# Shaping a helical minibinder against a dehydratase

Target, 4a-hydroxytetrahydrobiopterin dehydratase from an unclassified Acidobacteriota bacterium (possibly one domain of the protein): MVDDALRGKVSSELPGWVLDREELVGQWRFADFAAALAAAVRVGALAERADHHPDMRIGWGKLEVRLTTHSAKALTLRDVELAGKVSRALNPPNA

Starting binder, 79 residues: MRLARMLYQVVALIKKGAKTMPPREFKRFLLQMQGAVKGTLEIVEEFKNPKKKRASKRALKAVEKEAKKNIRILRKLLQ

Predicted complex (target, then binder):
Amino acid sequence: MVDDALRGKVSSELPGWVLDREELVGQWRFADFAAALAAAVRVGALAERADHHPDMRIGWGKLEVRLTTHSAKALTLRDVELAGKVSRALNPPNA
Amino acid sequence: MRLARMLYQVVALIKKGAKTMPPREFKRFLLQMQGAVKGTLEIVEEFKNPKKKRASKRALKAVEKEAKKNIRILRKLLQ
């Protein structure tokens, strides 16, 4: 279970992201597949810089990003920090 | 999906878009991709510094290969 301090940080700093057990989930909508792929490339570059890699699903006009720390089997500050960078690059997730 | 595979898919989409997308929409897409790919190459250059090793050398080589291919194609199409 995500501790109260980390949960508070998510709610105050990561609008549009959803806590699903130990994962932070963000979803974005775009006009088409090309726009979703462009966004995914931007997220991938941020992930490589952070050496922390989300799971991503790219579809027609949709991008889903899921962040967790597998080695910890839990959400960690690394996930919250990368999610923040993604929000600044793509705007906060839609829903 | 790792970044190198996404960059490979961008090449395929560029080739398809050249045949199927309206010219203004296609140019906007190319400019978006150029920005993203240039940003990726900057990250690769950061990790060539011996004092700033973080990512796997094999993963970075794959990313660099695909990013350079993208840049070559994008430069031709945006001239």
């Amino acid at each position: 279970m995500v501790d109260d301090a980390l949960r508070g940080k998510v709610s105050s700093e990561l609008p549009g992201w959803v806590l699903d057990r130990e994962e932070l989930v963000g979803q974005w909508r775009f006009a088409d597949f090309a726009a979703a792929l462009a966004a995914a490339v931007r997220v991938g570059a941020l992930a490589e810089r952070a050496d922390h890699h989300p799971d991503m699903r790219i579809g027609w006009g949709k991008l889903e990003v899921r962040l967790t720390t597998h080695s910890a089997k839990a959400l960690t500050l690394r996930d919250v920090e990368l999610a923040g960078k993604v929000s600044r690059a793509l705007n906060p997730p839609n829903a | 999906m790792r970044l190198a595979r996404m960059l490979y898919q961008v090449v395929a989409l560029i080739k398809k878009g050249a045949k199927t997308m309206p010219p203004r929409e296609f140019k906007r897409f190319l400019l978006q991709m150029q920005g993203a790919v240039k940003g990726t190459l900057e990250i690769v250059e950061e990790f060539k510094n011996p004092k700033k090793k973080r990512a796997s050398k094999r993963a970075l080589k794959a990313v660099e290969k695909e990013a350079k291919k993208n840049i070559r194609i994008l430069r031709k199409l945006l001239q």

The site lay along a target helix running from F33 to R49. At one end was a nonpolar surface that included A34, L37, A38, V41, G44 and A45, bordered by the strand residues M56 and I58. At the other were the charged E48 and R49, followed by a loop carrying D51, H53 and P54. The starting binder laid its first two helices against the nonpolar surface and formed a salt bridge to each of E48 and R49.

Every structure here was predicted, and every verdict on binding came from a computed assessment of the interface, not from a measurement. Each round altered the template, the best design up to that point, and was judged against it.

## Helix 2 and the flanking salt bridges

Round 1 combined A36->V, I43->D and E46->D, and predicted binding was reduced. In the template, binder A36 rested on target V41, I43 lay across target A45 and R49, and E46 paired with R49. The variant could not be placed reliably, so its new contacts were unknown. Valine adds bulk, while aspartate gives up the greasy surface of isoleucine and has less reach than glutamate. Any of these might have contributed.

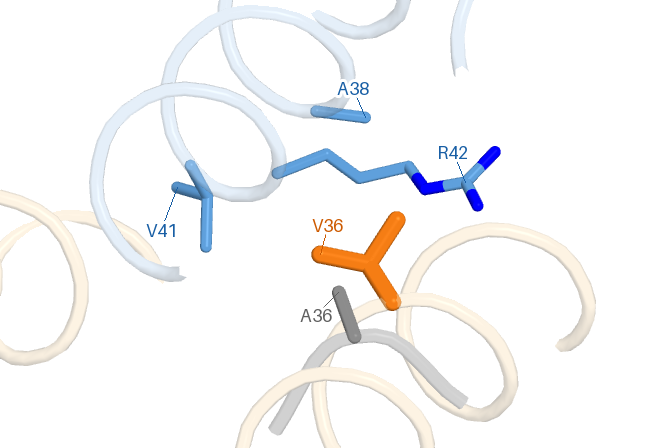
A36->V is shown near target A38, V41 and R42, with the old side chain in gray, the new one in orange and target residues in blue. These views use one predicted model apiece and draw its polar contacts as dashes; only those that persist from model to model count as bonds in the text.

Round 2 introduced R2->N and E46->W, a pair disfavored by the calculation. Binder R2 had formed the salt bridge to target E48, and binder E46 the one to target R49. Neither replacement carries a charge, so both ion pairs were removed at once, which may explain why no dependable complex emerged.

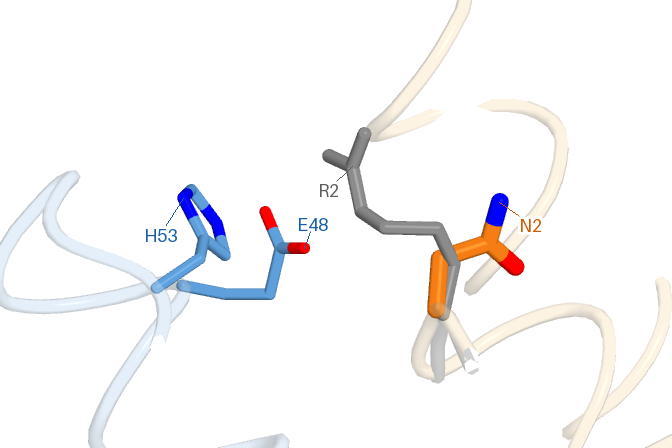
R2->N is shown with target E48 and H53.

In round 3, M33->I and A55->H lowered predicted affinity. Binder M33 had leaned on target A38, whereas A55, in helix 3, had only grazed target E48. The binding mode became uncertain. A branched isoleucine may not follow the path of a flexible methionine, but the larger histidine could also have been responsible.

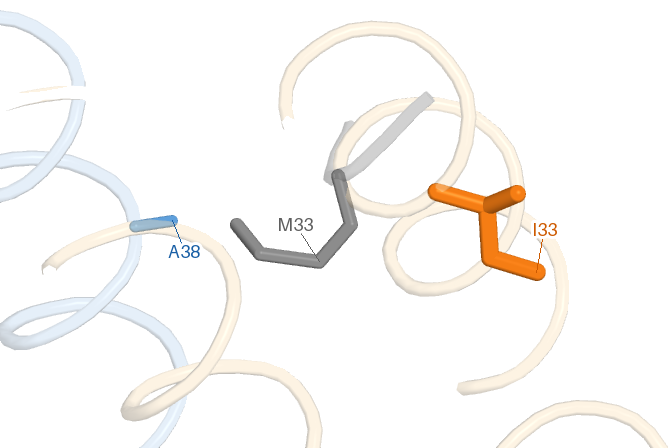
M33->I is shown near target A38, with the variant laid onto the earlier design's pose.

Round 4 made the single substitution T40->V, and predicted binding was improved. Valine has nearly the shape of threonine, with a methyl in place of the hydroxyl, and both made only glancing contact with target V41 and A45. Removing a polar group probably suited these nonpolar neighbors. The visible gains lay elsewhere: binder R54 formed salt bridges with target E48 and D51 and a hydrogen bond to the E48 backbone, suggesting a subtle change in how the binder sat. This variant became the template.

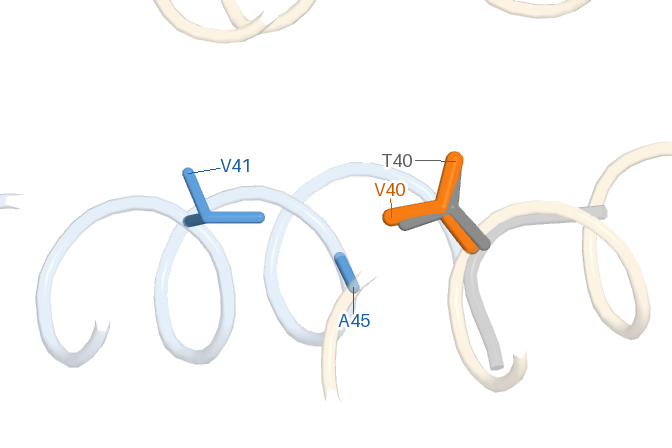
T40->V is shown with target V41 and A45.

Round 5 brought together L13->F, V40->I and I43->D, which were predicted to diminish binding sharply. Binder L13 had covered target A34, V40 had skimmed target V41 and A45, and I43 had lain on target A45 and R49. No trustworthy arrangement remained. As in round 1, a carboxylate at position 43 might have been poorly accommodated beside target A45, despite the nearby arginine, but two enlarged side chains came with it.

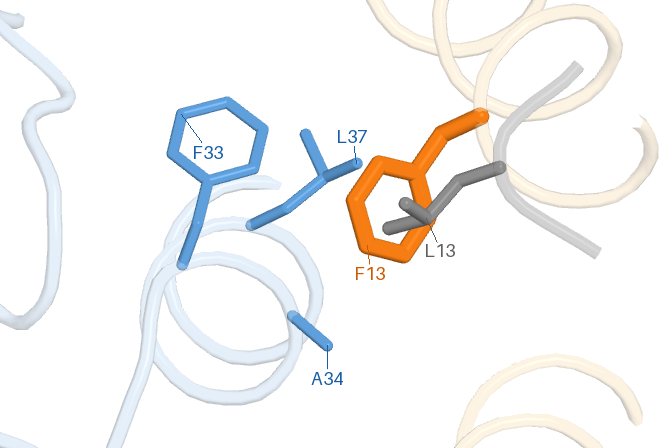
L13->F is shown near target F33, A34 and L37.

Round 6 tested A36->V alone, and predicted affinity was much lower. In this template, the binder's alanine sat in light contact with target A38, V41 and R42. Two extra methyl groups were enough to leave the complex without a well-defined geometry. A light contact evidently did not imply spare room, and the alanine probably allowed the two helices to approach closely.

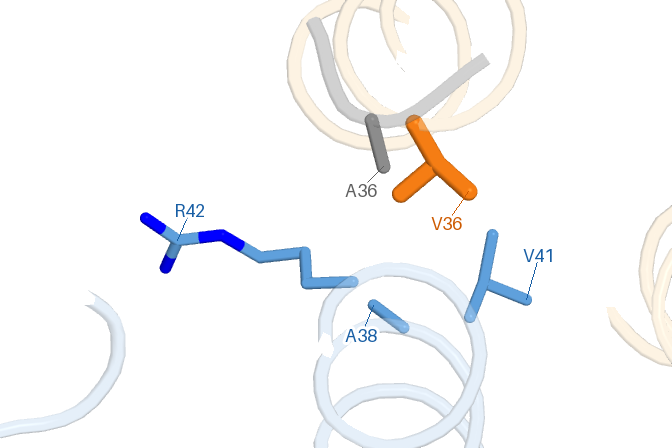
A36->V is shown near target A38, V41 and R42, with the variant laid onto the earlier design's pose.

## The nonpolar face and its charged rim

Round 7 paired M6->L with F29->L, and the calculation strongly favored the result. Binder M6 had reached across target L37, A40, M56 and I58, whereas L6 settled on target A40 and V41. Position 29 kept its contact with target A34. Binder L3 also picked up target A45 and E48, and binder Q32 met target A35. The more compact side chains may have let the binder sit better along the target helix, even though position 6 touched fewer residues. Neither could be credited separately, and both leucines entered the template.

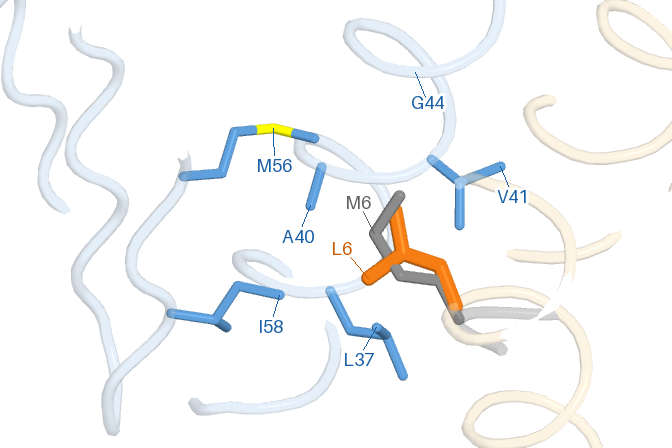
M6->L is shown with target L37, A40, V41, G44, M56 and I58.

With R54->Q in round 8, predicted binding was reduced. The binder's arginine had bridged target E48 and D51 and donated a hydrogen bond to the E48 backbone. Glutamine, shorter and neutral, held no lasting contact with the target, and new packing of binder F47 on target E48 did not compensate. This isolated change suggested that a positive charge was useful at the acidic rim.

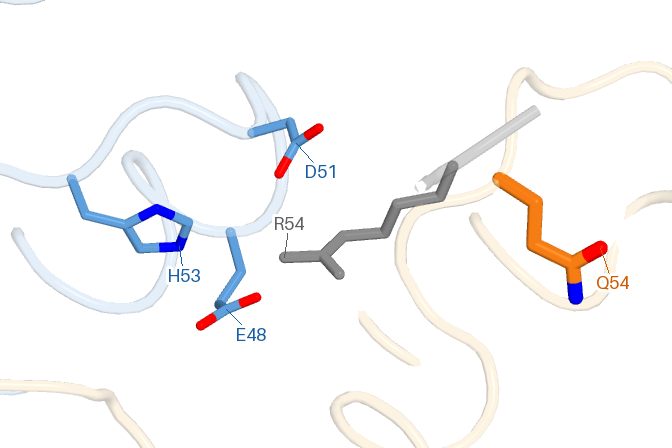
R54->Q is shown with target E48, D51 and H53.

Round 9 altered the end of helix 2 and the following loop with I43->V, F47->I and K48->P, which together were predicted to boost binding. Binder V43 retained target A45 and R49 and added L46. Position 47 moved from target R49 to E48, and binder P48 lay against R49, where the lysine had made no persistent contact. Long charged side chains have hydrocarbon stems that can support such packing, and proline may also have stiffened the loop.

Elsewhere, binder L3 exchanged its packing on target E48 for a backbone hydrogen bond, and binder L7 reached target V41. Binder Q32 gained target A34 and lost A38, while binder L29 drew away from A34. All three substitutions were carried into the template.

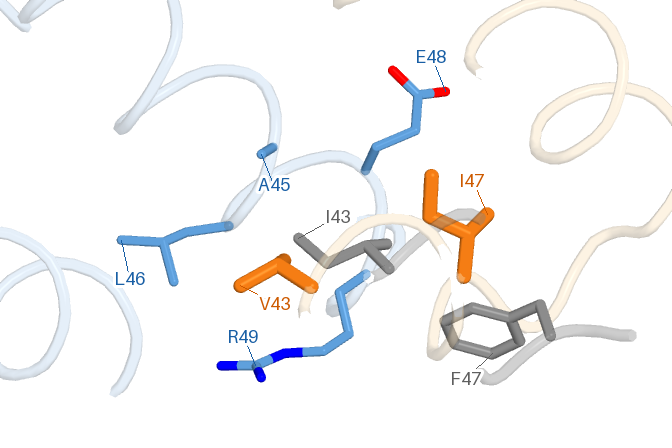
I43->V and F47->I are shown with target A45, L46, E48 and R49.

## Packing around target L37 and V41

Round 10 combined L13->F and S56->T, and predicted affinity was lower. Binder F13 kept the leucine's contacts with target F33 and A34 and added L37, while T56 lost the serine's faint contact with target E48. Target V41 gained binder A36 but lost L3 and L7, and target L37 lost binder Q9. The larger ring may have displaced helix 1, although its effect was not separated from that of the threonine.

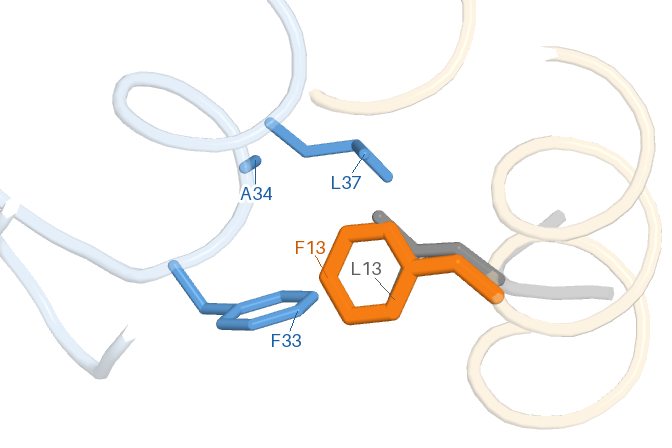
L13->F is shown with target F33, A34 and L37.

The substitutions of round 11, V10->I, L13->V and I47->V, were disfavored by the calculation. Binder I10 extended from target L37 to V41, V13 kept target F33 but traded A34 for L37, and V47 stayed on target E48. Binder L3, L7 and V40 all lost their packing on target V41. New contacts, including binder M33 with target A38 and binder A36 with V41, apparently did not make up for this rearrangement.

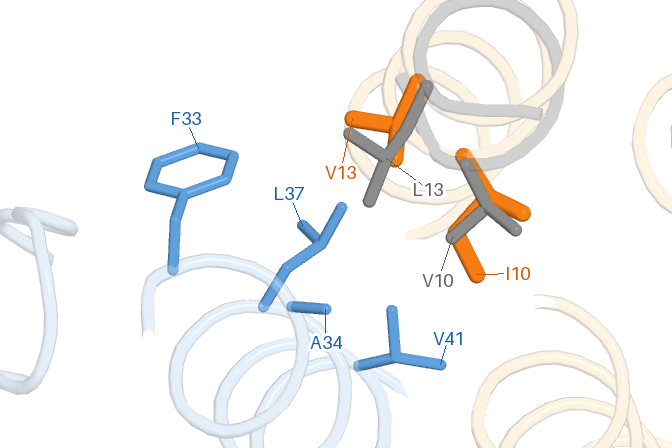
L13->V and V10->I are shown with target F33, A34, L37 and V41.

In round 12, M1->S, L7->N and A36->D greatly reduced predicted binding. Binder M1 had made a backbone-to-backbone hydrogen bond with target P54, which serine could in principle preserve. Binder L7 and A36, however, had rested on target V41 and A38. Burying polar groups against such surfaces costs them their water without supplying new partners, a plausible reason why the variant found no convincing placement.

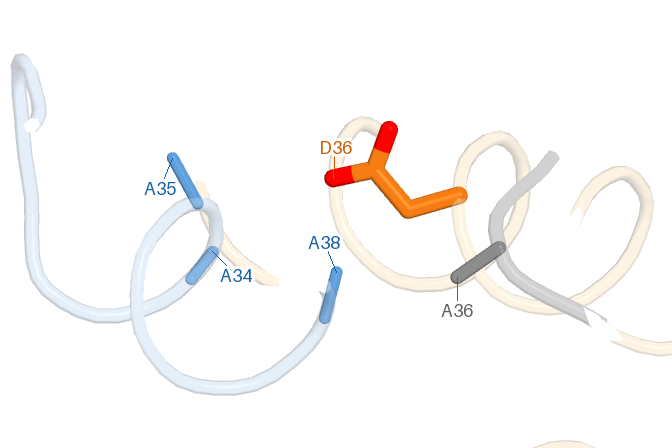
A36->D is shown near target A34, A35 and A38.

Round 13 tried L29->M, and predicted binding was essentially unchanged. Both side chains merely brushed target A34. Binder M33 gained a contact with target A38, while binder Q32 lost one with A34. Position 29 seemed peripheral enough to accept either residue, and the template kept its leucine.

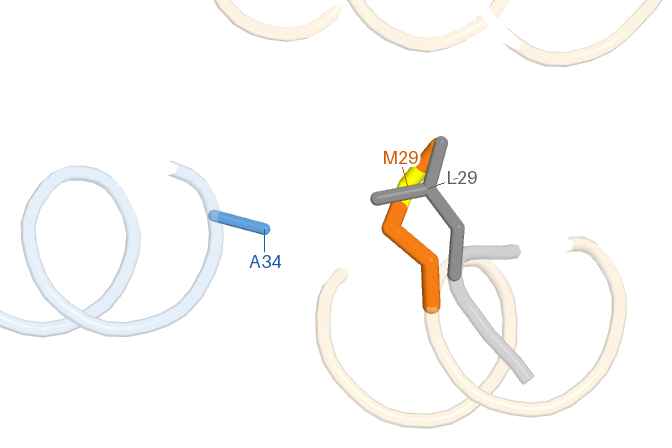
L29->M is shown with target A34.

Round 14 made A36->N by itself, a change predicted to diminish binding severely. The binder's alanine had sat against target A38, and with asparagine the complex could no longer be modelled with confidence. Since nonpolar valine had done the same, polarity alone was an insufficient explanation. Lack of space fitted every replacement tried here.

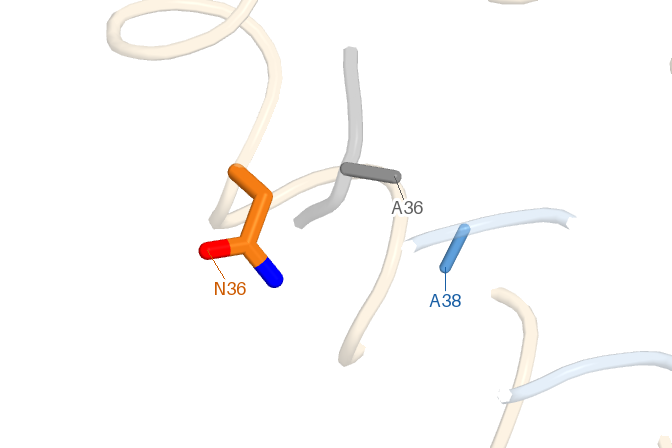
A36->N is shown near target A38, with the variant laid onto the earlier design's pose.

## Side chains facing the two ends of the target helix

After L3->I and I47->F in round 15, predicted affinity stayed about level. Binder I3 still covered target V41, G44 and A45, with packing on E48 replacing the backbone hydrogen bond. Binder F47 spread from target E48 onto A45 and R49, and binder R2 formed a salt bridge with E48. Against these gains, binder L7 and V40 lost target V41, and V40 also lost target R42. The changes appeared to cancel, and the template was retained.

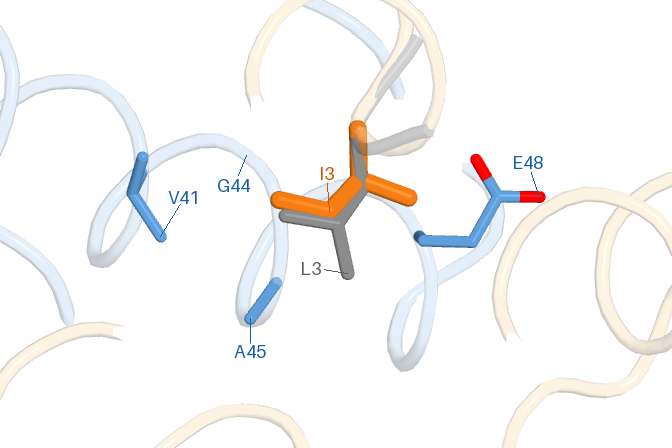
L3->I is shown with target V41, G44, A45 and E48.

Round 16 coupled L3->I with M33->F, and the calculation strongly disfavored the pair. The binder shifted on the target. Its new F33 met the target's own F33 and L37, where the methionine had touched target A34, and binder I3 kept only target G44. Helix 1 gained contacts with target M56 and I58, but binder L7 left target V41, and Q9 and V10 left target L37. Because I3 had been tolerated in round 15, the bulky ring was the likelier cause, though it was never tested alone.

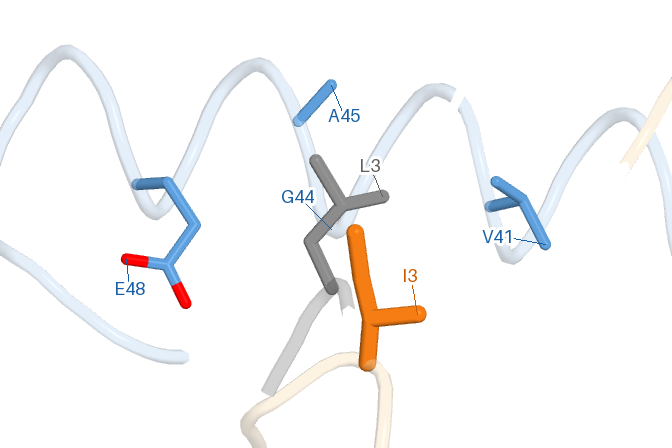
L3->I is shown with target V41, G44, A45 and E48.

Round 17 introduced L13->I and I47->R, and predicted binding was reduced by a wide margin. Like valine before it, binder I13 touched target F33 and L37 but not A34. Binder R47 made no stable contact, although the isoleucine it replaced had lain directly on the acidic target E48. Binder Q9, M33 and V40 lost their packing on target L37, A34 and V41, respectively. New salt bridges from binder R2 to target E48 and from binder R28 to target D32 seemingly could not offset the lost packing.

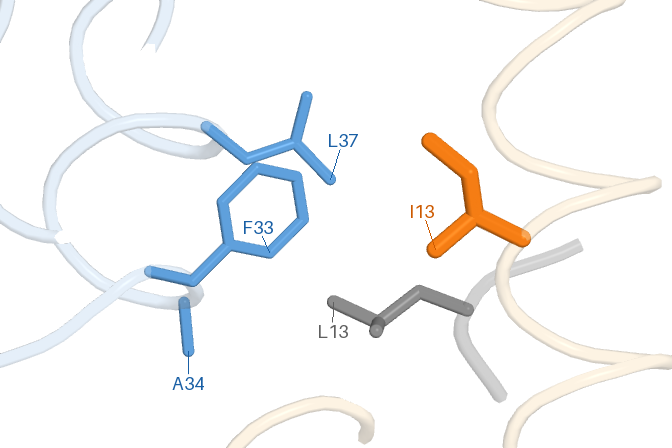
L13->I is shown with target F33, A34 and L37.

## What the target asks of a binder

The best design overall came from round 9 and carried M6->L, F29->L, T40->V, I43->V, F47->I and K48->P. Its interface was modelled with confidence, and its predicted binding was far better than that of the starting binder.

Final sequence: MRLARLLYQVVALIKKGAKTMPPREFKRLLLQMQGAVKGVLEVVEEIPNPKKKRASKRALKAVEKEAKKNIRILRKLLQ

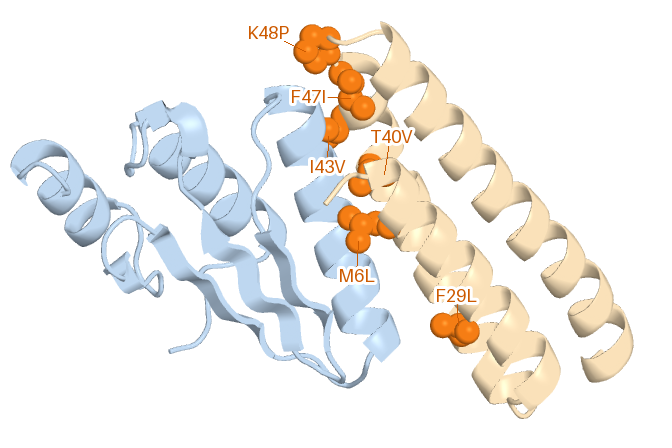
The whole final complex is shown with the target in pale blue, the binder in pale orange and the side chains that differ from the start as orange spheres.

The predictions favored medium-sized aliphatic side chains along the target helix. From helix 1, binder L3, L6 and L7 surrounded target V41, Q9 and V10 covered target L37, and L13 met target F33 and A34. From helix 2, binder Q32 and M33 rested on target A34, A36 on target A38, V40 on target V41, R42 and A45, and V43 on target A45, L46 and R49. The clearest computed preferences were for alanine at position 36 and for valine over threonine at position 40.

At the charged end, the predictions favored nonpolar packing supported by complementary charges. Binder I47 and P48 lay on target E48 and R49, binder E46 paired with R49, and the backbone of binder M1 hydrogen-bonded to target P54. A basic residue near target D51 also seemed useful, a role filled by binder R54 in earlier templates and by K52 in the final model.

The calculations argued most firmly against enlarging binder position 36. They also disfavored every variant that replaced L13 or M33, or put a polar or charged residue at position 7, 43 or 47, although those substitutions always came with others. Extra contacts and salt bridges did not by themselves raise predicted affinity, and no variant that gave up packing on target V41 surpassed its template.